# Changing a nanobody against a Synechococcus secreted protein

The target is a putative conserved secreted protein from Synechococcus sp. NOUM97013.

Target sequence: MRNQGIDSSKELINIGSQRKDSMKRIFLLCSLIALGSSPALARPWVYLTSFSYGGTGEQCLGAARSALANAGFTREEYTSRFDNQKGGLVEALLTNAPVRAKIECDPKLGITSLAVSGLNNDLTYEKYMELFKAEW

Starting nanobody, numbered sequentially along the chain rather than by an antibody scheme: QVQLVESGGGLVQAGGSLRLSCAASGSISSIYKTGWYRQAPGKERELVAAIRSDNGKTYYADSVKGRFTISRDNAKNTVYLQMNSLKPEDTAVYYCAARDIETPDRYWGQGTQVTVSS

A model of the two together, with the target as the first chain:
């Protein structure tokens, strides 16, 4: 709930219960005008990097799945392999937080791409660094 | 700037052993992982084994588990690959590579040839 320009809620509370019925209903509606504003638009944080992987595309995918599991990304796990079965894409959500990771192993370039997004900057950055430092 | 120098490759008969060395020099304080990779003609380069400098944790490809051992001598800044029970399919150029915690790329050695004759 955003604290934007709503005047003193102390004054509503100080009015007391004697006149409360009409002001109480107005108070509840006033609270809801702020909430009738969109729930605060999610402001996602995103961290992205790319780096060479040294082994095969399959080893990169295996490392990606292991890195995600070890870092606690265990919800909505998904793996998509490229048609040649060399490399592909892995993604998952963090078990108990709104943080998503996506990892691509590009066998033509020999490159891992790592993206981590989330709604809490500190946690998102922490998980990004944890994945970046994994066994690639 | 980091330099990696491999040594210990050569020709060996099947069932034999070799020990590869990877000596690191230069700005090595931020190196946290060193690995051995190999590439045979017509094949992708593959990770063979790796070791972390911060906790000593090791990893092995399934094709070499039980036959190869990676180790590190911290005093010499050298990583070893002991290769036992060698097979002709182990024939490849072996590369040492190291990861720096501060950059996304790897430093690579020049490679050393290992040839296992049947």
């Amino acid at each position: 709930m955003r604290n934007q320009g709503i005047d003193s809620s102390k004054e509503l509370i100080n009015i007391g219960s004697q006149r409360k019925d009409s002001m109480k209903r107005i108070f509840l509606l006033c609270s809801l005008i702020a909430l009738g504003s969109s729930p605060a638009l999610a402001r996602p944080w995103v961290y992205l990097t790319s780096f060479s992987y040294g082994g095969t595309g399959e080893q990169c995918l295996g490392a990606a799945r292991s890195a995600l599991a070890n870092a606690g990304f265990t919800r909505e796990e998904y793996t998509s392999r490229f048609d040649n079965q060399k490399g592909g894409l892995v993604e998952a959500l963090l078990t108990n937080a709104p943080v998503r990771a996506k990892i691509e192993c590009d066998p033509k370039l020999g490159i891992t791409s790592l993206a981590v997004s989330g709604l809490n900057n500190d946690l998102t950055y922490e998980k990004y660094m944890e994945l970046f430092k994994a066994e690639w | 700037q980091v330099q990696l120098v491999e040594s210990g490759g050569g020709l060996v008969q099947a069932g034999g052993s070799l020990r590869l060395s990877c000596a690191a020099s230069g700005s090595i304080s931020s190196i946290y992982k060193t690995g051995w990779y190999r590439q045979a003609p017509g094949k992708e380069r593959e990770l063979v084994a790796a070791i972390r400098s911060d906790n000593g944790k090791t990893y092995y490809a399934d094709s070499v588990k039980g036959r190869f051992t990676i180790s590190r001598d911290n005093a010499k800044n050298t990583v070893y690959l002991q290769m036992n029970s060698l097979k002709p399919e182990d024939t490849a150029v072996y590369y040492c590579a190291a990861r720096d915690i501060e950059t996304p790329d790897r430093y690579w050695g020049q490679g050393t040839q290992v040839t296992v004759s049947s």

All the structures and binding effects described here are computed predictions, and none has been measured.

## I101A

The starting nanobody is our first template, the design that a change is made on and compared with. Its I101, in the CDR3 loop, rests against the target's K133. Does predicted binding go down after I101A?

No, it stays about level, and the template is kept. Alanine only grazes the target's M129, F132 and K133, which suggests that the larger side chain's packing adds little.

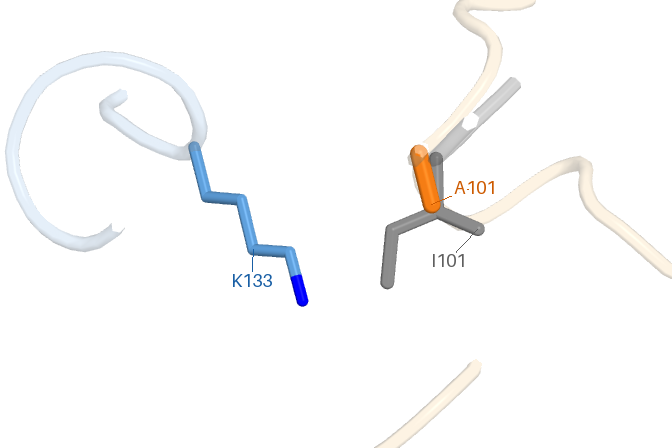
I101A beside the target's K133, with the old side chain in gray, the new one in orange and target residues in blue. In every panel, a dashed line is a polar contact in that particular model; the description keeps to bonds found in a majority of the models.

## Y59R

The binder's Y59, in CDR2, lies against the target's E135. Where does Y59R stand relative to the template in predicted binding?

It falls behind and is dropped. Arginine might seem a natural partner for glutamate, but the variant cannot be placed on the target with confidence, so no contacts explain the loss. A nearby opposite charge does not guarantee a gain.

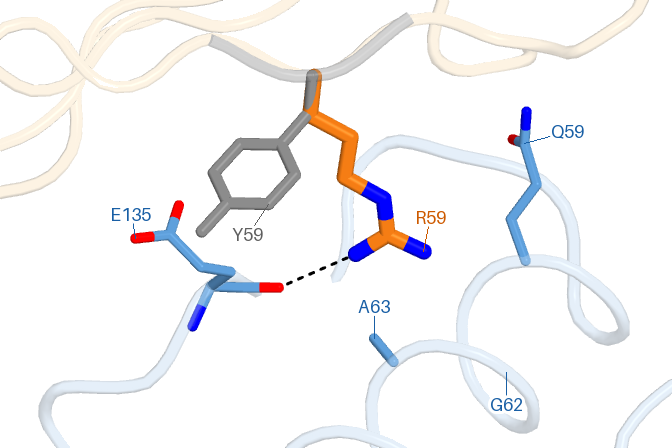
Y59R with the target's Q59, G62, A63 and E135.

## D105Y

In CDR3, the binder's D105 just brushes the target's F51 and S52. Does D105Y leave the predicted affinity intact?

Yes, it is essentially intact, and the template stays. The tyrosine finds no lasting contact with the target, so this position probably sits too far toward the edge for a ring to help.

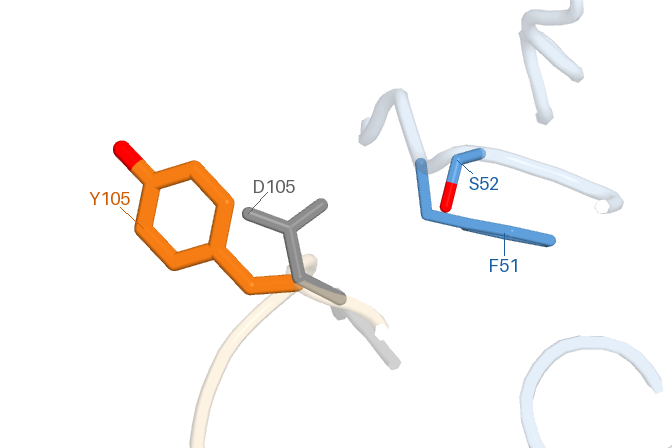
D105Y with the target's F51 and S52.

## R99F

The binder's R99, also in CDR3, hydrogen-bonds to the backbone of the target's F132. Does modelled binding weaken with R99F?

Yes, it weakens, and the change is discarded. The variant's position on the target is uncertain, so any explanation is tentative, but phenylalanine has neither a positive charge nor a side-chain donor to offer a backbone carbonyl.

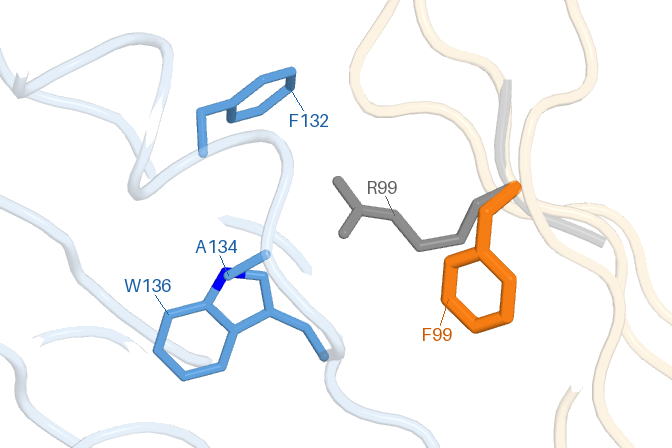
R99F laid onto the template's pose, with the target's F132, A134 and W136.

## Y32A

In CDR1, the binder's Y32 leans on the target's K133. How does Y32A compare with the template in predicted binding?

It comes out far ahead and becomes the new template. Alanine makes no stable target contact, but the interface rearranges. The binder's E102 gains a salt bridge with the target's K133, its T103 settles against F132, and its E46 meets T56. Meanwhile, the binder's I101 leaves K133, and its R99 and R106 lose their hydrogen bonds to the target backbone at F132 and S52.

The tyrosine may have been keeping CDR3 from a better fit. Removing a contact can help when it makes room for others.

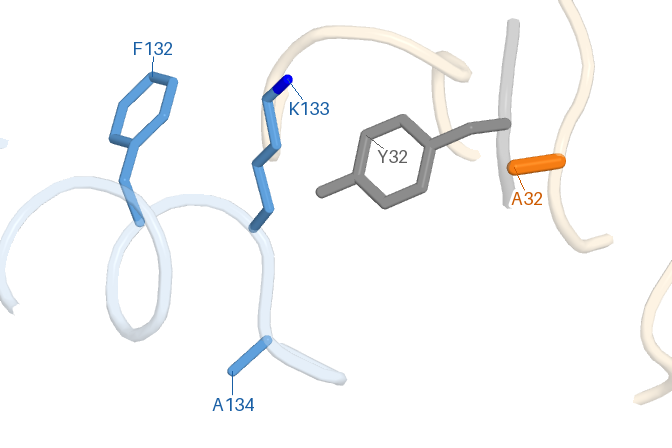
Y32A with the target's F132, K133 and A134.

## P104A

The binder's P104, in CDR3, nestles against three aromatic target residues: F51, F132 and W136. Is the computed affinity unchanged by P104A?

No, it increases, and P104A joins Y32A in the template. Alanine keeps F51 and F132 but gives up W136. The binder's R99 regains its bond to the F132 backbone, I101 returns to K133, and R52 adds packing on E135, while E46 and T103 lose their packing. A smaller, less rigid residue may let the loop settle in a way that suits R99.

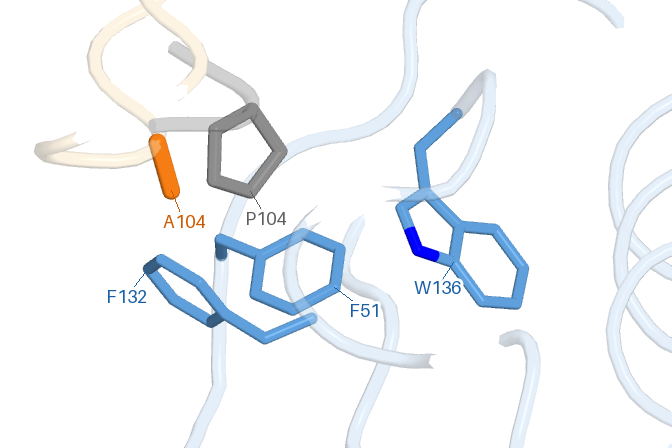
P104A with the target's F51, F132 and W136.

## A104V

The binder's new A104 touches the target's F51 and F132. Does A104V lower predicted binding?

Yes, it does, so alanine stays. Valine reaches the target's W136 as well, and the binder's E46 returns to T56, but R99 loses its bond to the F132 backbone and I101 comes off K133. The branched side chain probably nudges the loop out of the arrangement that alanine allows.

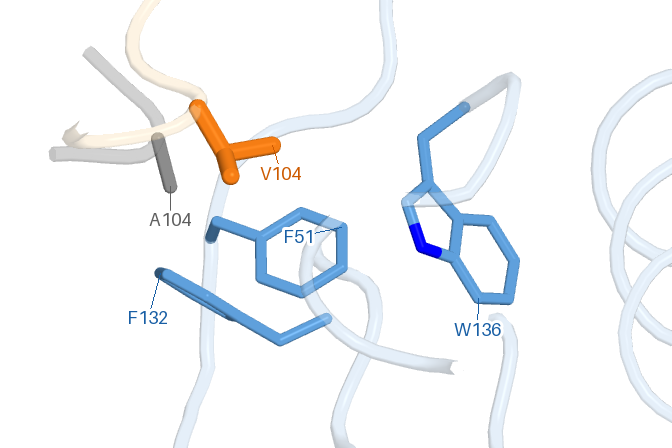
A104V with the target's F51, F132 and W136.

## R99K

In this template, the binder's R99 lies against the target's F51 and W136 and bonds to the backbone of F132. Where does R99K place in modelled binding?

It lands far behind the template and is set aside. Lysine bonds to the target's A134 backbone instead and loses the aromatic contacts. The binder's I101 also leaves K133, and its R106 leaves Y53 and G54. With alanine at 104, arginine's broad, flat tip may supply packing that lysine cannot, despite their shared charge.

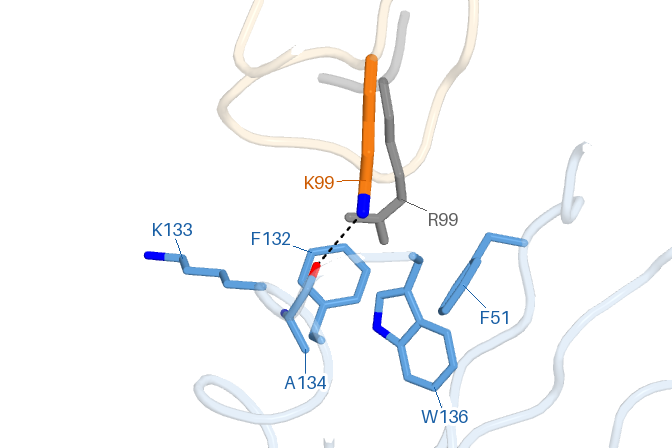
R99K with the target's F51, F132, K133, A134 and W136.

## E102L

The binder's E102, in CDR3, forms a salt bridge with the target's K133. Does the predicted affinity survive E102L?

Yes, it is about the same, and the template is unchanged. Leucine cannot form the bridge and makes only glancing contact with the target's F132. The charge pair seems dispensable here, perhaps because water competes for both partners.

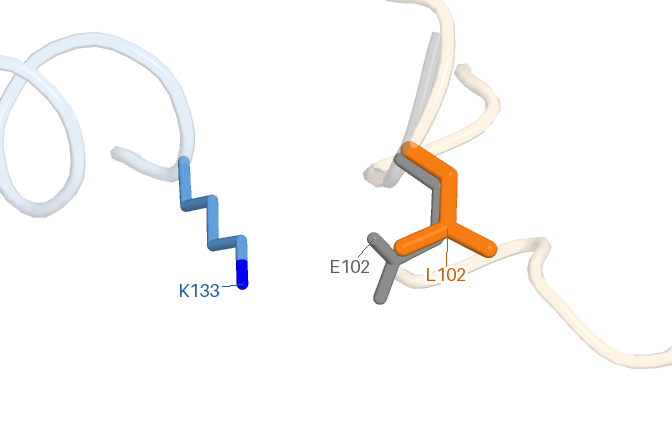
E102L with the target's K133.

## R99G/I101L/T103E

This step changes three CDR3 residues of the binder. R99 contacts the target's F51, W136 and F132 backbone, I101 rests on K133, and T103 skims F132. Does predicted binding fall with R99G/I101L/T103E?

Yes, it falls sharply, and none of the three is kept. No reliable pose emerges. Losing the side chain at 99 is a plausible cause, given the earlier steps there, but the three effects cannot be separated.

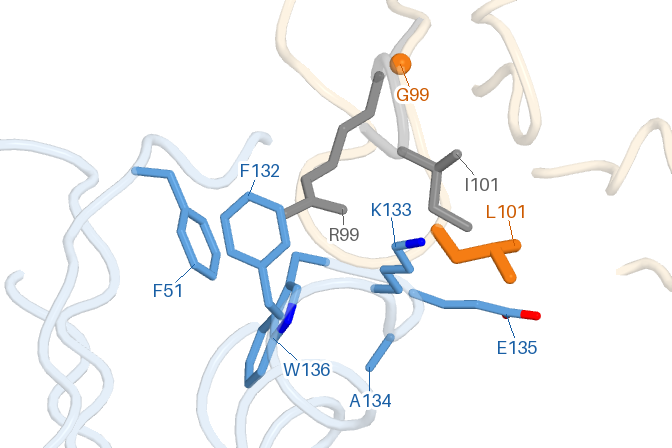
R99G and I101L laid onto the template's pose, with the target's F51, F132, K133, A134, E135 and W136.

## R52K

The binder's R52, in CDR2, both packs against the target's E135 and forms a salt bridge with it. Where does R52K stand in computed binding?

It is about level with the template, which stays in place. Lysine preserves both interactions, although the binder's framework residue R45 loses a hydrogen bond to the target's G54 backbone. Either positive side chain appears to suit E135.

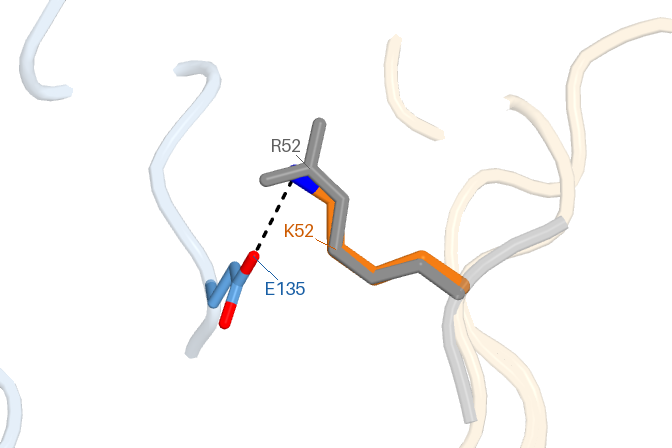
R52K with the target's E135.

## R52K/R99K/A104P

In the template, the binder's R52 pairs with the target's E135, R99 contacts F51, W136 and the F132 backbone, and A104 touches F51 and F132. Does R52K/R99K/A104P leave the predicted affinity where it is?

No, it rises, and all three changes enter the template. The binder's K52 keeps the salt bridge, K99 bonds to the A134 backbone, and P104 touches F51, F132 and W136. The binder's K33 gains a bond to the target's W136 backbone, and its R45 and E46 gain packing on G54 and T56. As with R99K alone, I101 leaves K133 and R106 leaves Y53 and G54.

Tried alone, R52K is neutral and R99K is very costly in the predictions, while A104P undoes an earlier gain. Proline may cover the aromatic surface that lysine leaves bare, but the credit belongs to the combination.

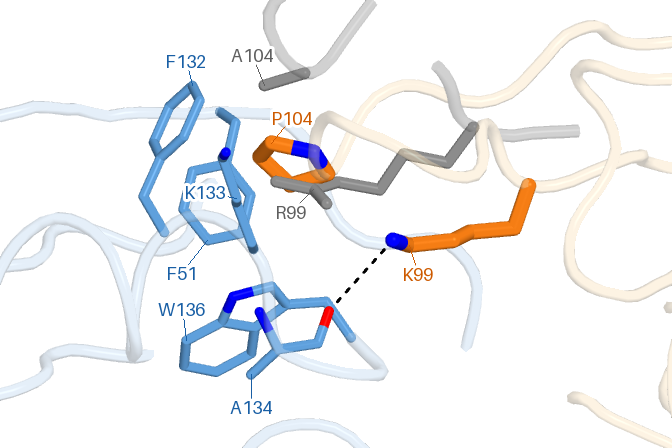
R99K and A104P with the target's F51, F132, K133, A134 and W136.

## R106L

The binder's R106, in CDR3, hydrogen-bonds to the backbone of the target's W136. Is modelled binding reduced by R106L?

Yes, greatly, and arginine is retained. Leucine only brushes the target's S52, Y53 and G54, and the binder's framework residues E44 and E46 lose contact with K86 and T56, respectively. W136 ends the target sequence shown, so a long, positive donor probably suits its terminal carboxylate in a way that leucine cannot.

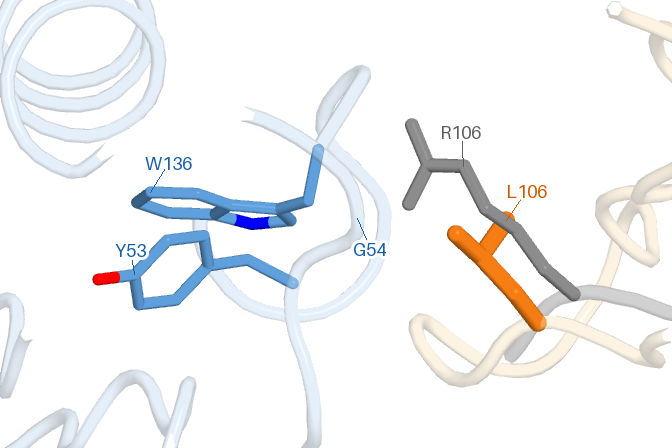
R106L with the target's Y53, G54 and W136.

## E102P

The binder's E102 still forms its salt bridge with the target's K133. How does E102P fare against the template in predicted binding?

It trails far behind and is not kept. Proline merely grazes the target's F132. The binder's T103 comes off F132, its K33 trades the W136 backbone for a salt bridge with E135, and its D105 gains a bond to the S52 backbone. Since leucine is tolerated here on an earlier template, proline's constraint on the loop is a likelier cause than the missing charge alone.

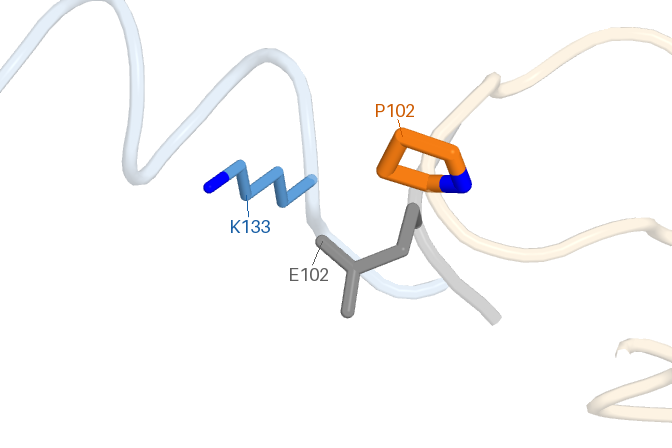
E102P with the target's K133.

## P104L

The binder's restored P104 sits against the target's F51, F132 and W136. Does the computed affinity hold up under P104L?

No, it drops steeply, and proline stays. Leucine keeps F51 and F132 but misses W136. The binder's E102 loses its bridge to K133, T103 leaves F132, and R45 no longer packs on G54. New links from the binder's K33 to E135 and its R106 to the S52 backbone do not appear to compensate. As with valine, extra bulk seems to displace the loop.

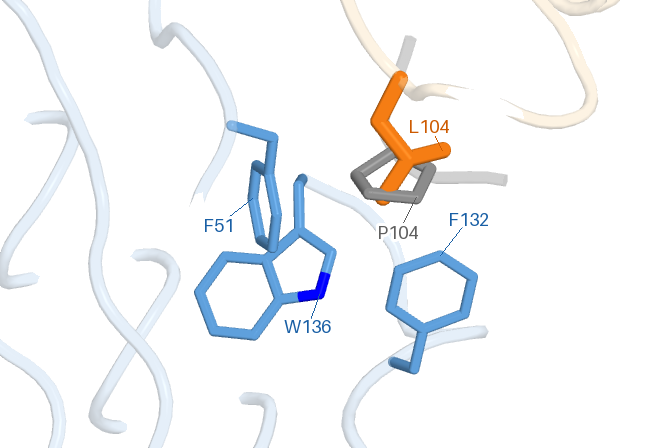
P104L with the target's F51, F132 and W136.

## P104H

The template again offers P104 to the target's F51, F132 and W136. Does predicted binding decline with P104H?

Yes, it declines, though less than with leucine, and the template stands. Histidine touches all three aromatic residues and adds a hydrogen bond to the F132 backbone, which may soften the loss. Elsewhere, the same contacts are gained and lost as with leucine, again suggesting that a larger residue disturbs its neighbours.

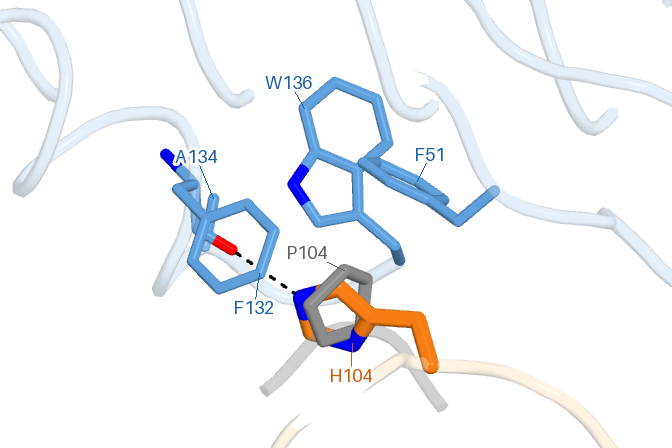
P104H with the target's F51, F132, A134 and W136.

## The resulting design

The best design carries Y32A/R52K/R99K, with position 104 back at its original proline. It is predicted to bind far better than the starting nanobody, and its interface is modelled with confidence.

Final sequence: QVQLVESGGGLVQAGGSLRLSCAASGSISSIAKTGWYRQAPGKERELVAAIKSDNGKTYYADSVKGRFTISRDNAKNTVYLQMNSLKPEDTAVYYCAAKDIETPDRYWGQGTQVTVSS

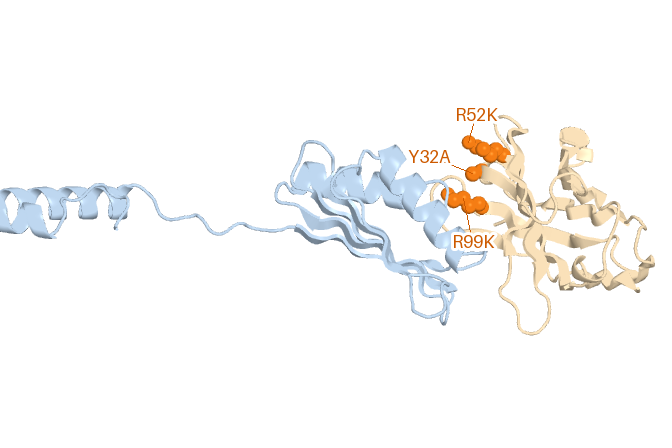
The whole final complex, with the target in pale blue, the binder in pale orange and the side chains that differ from the start as orange spheres.

## What this target wants from a binder

The predictions favor a compact residue at binder position 104, against the target's F51, F132 and W136, with T103 alongside on F132. Positions 99 and 104 are best chosen together: alanine does well with R99, and proline with K99 and K52. They also favor a small residue at 32, where alanine appears to give CDR3 room.

Around the end of the target chain, the favored binder side chains are long and positive. K33 and R106 bond to the W136 backbone, K99 bonds to the A134 backbone, and lysine or arginine at 52 pairs with E135. The binder's E102 pairs with K133, although that bridge may be optional.

The binder's framework supplies the rest. Y37, E44, R45, E46 and W108 lie along the target's G54 to G57 stretch, with E44 also reaching K86, and the backbone of L47 bonds to the target's Q59. These positions are never changed, so their preferences remain untested.

The predictions argue against larger residues at 104, proline at 102, leucine at 106, phenylalanine at 99 and arginine at 59, while the single changes tried at 101 and 105 make little difference.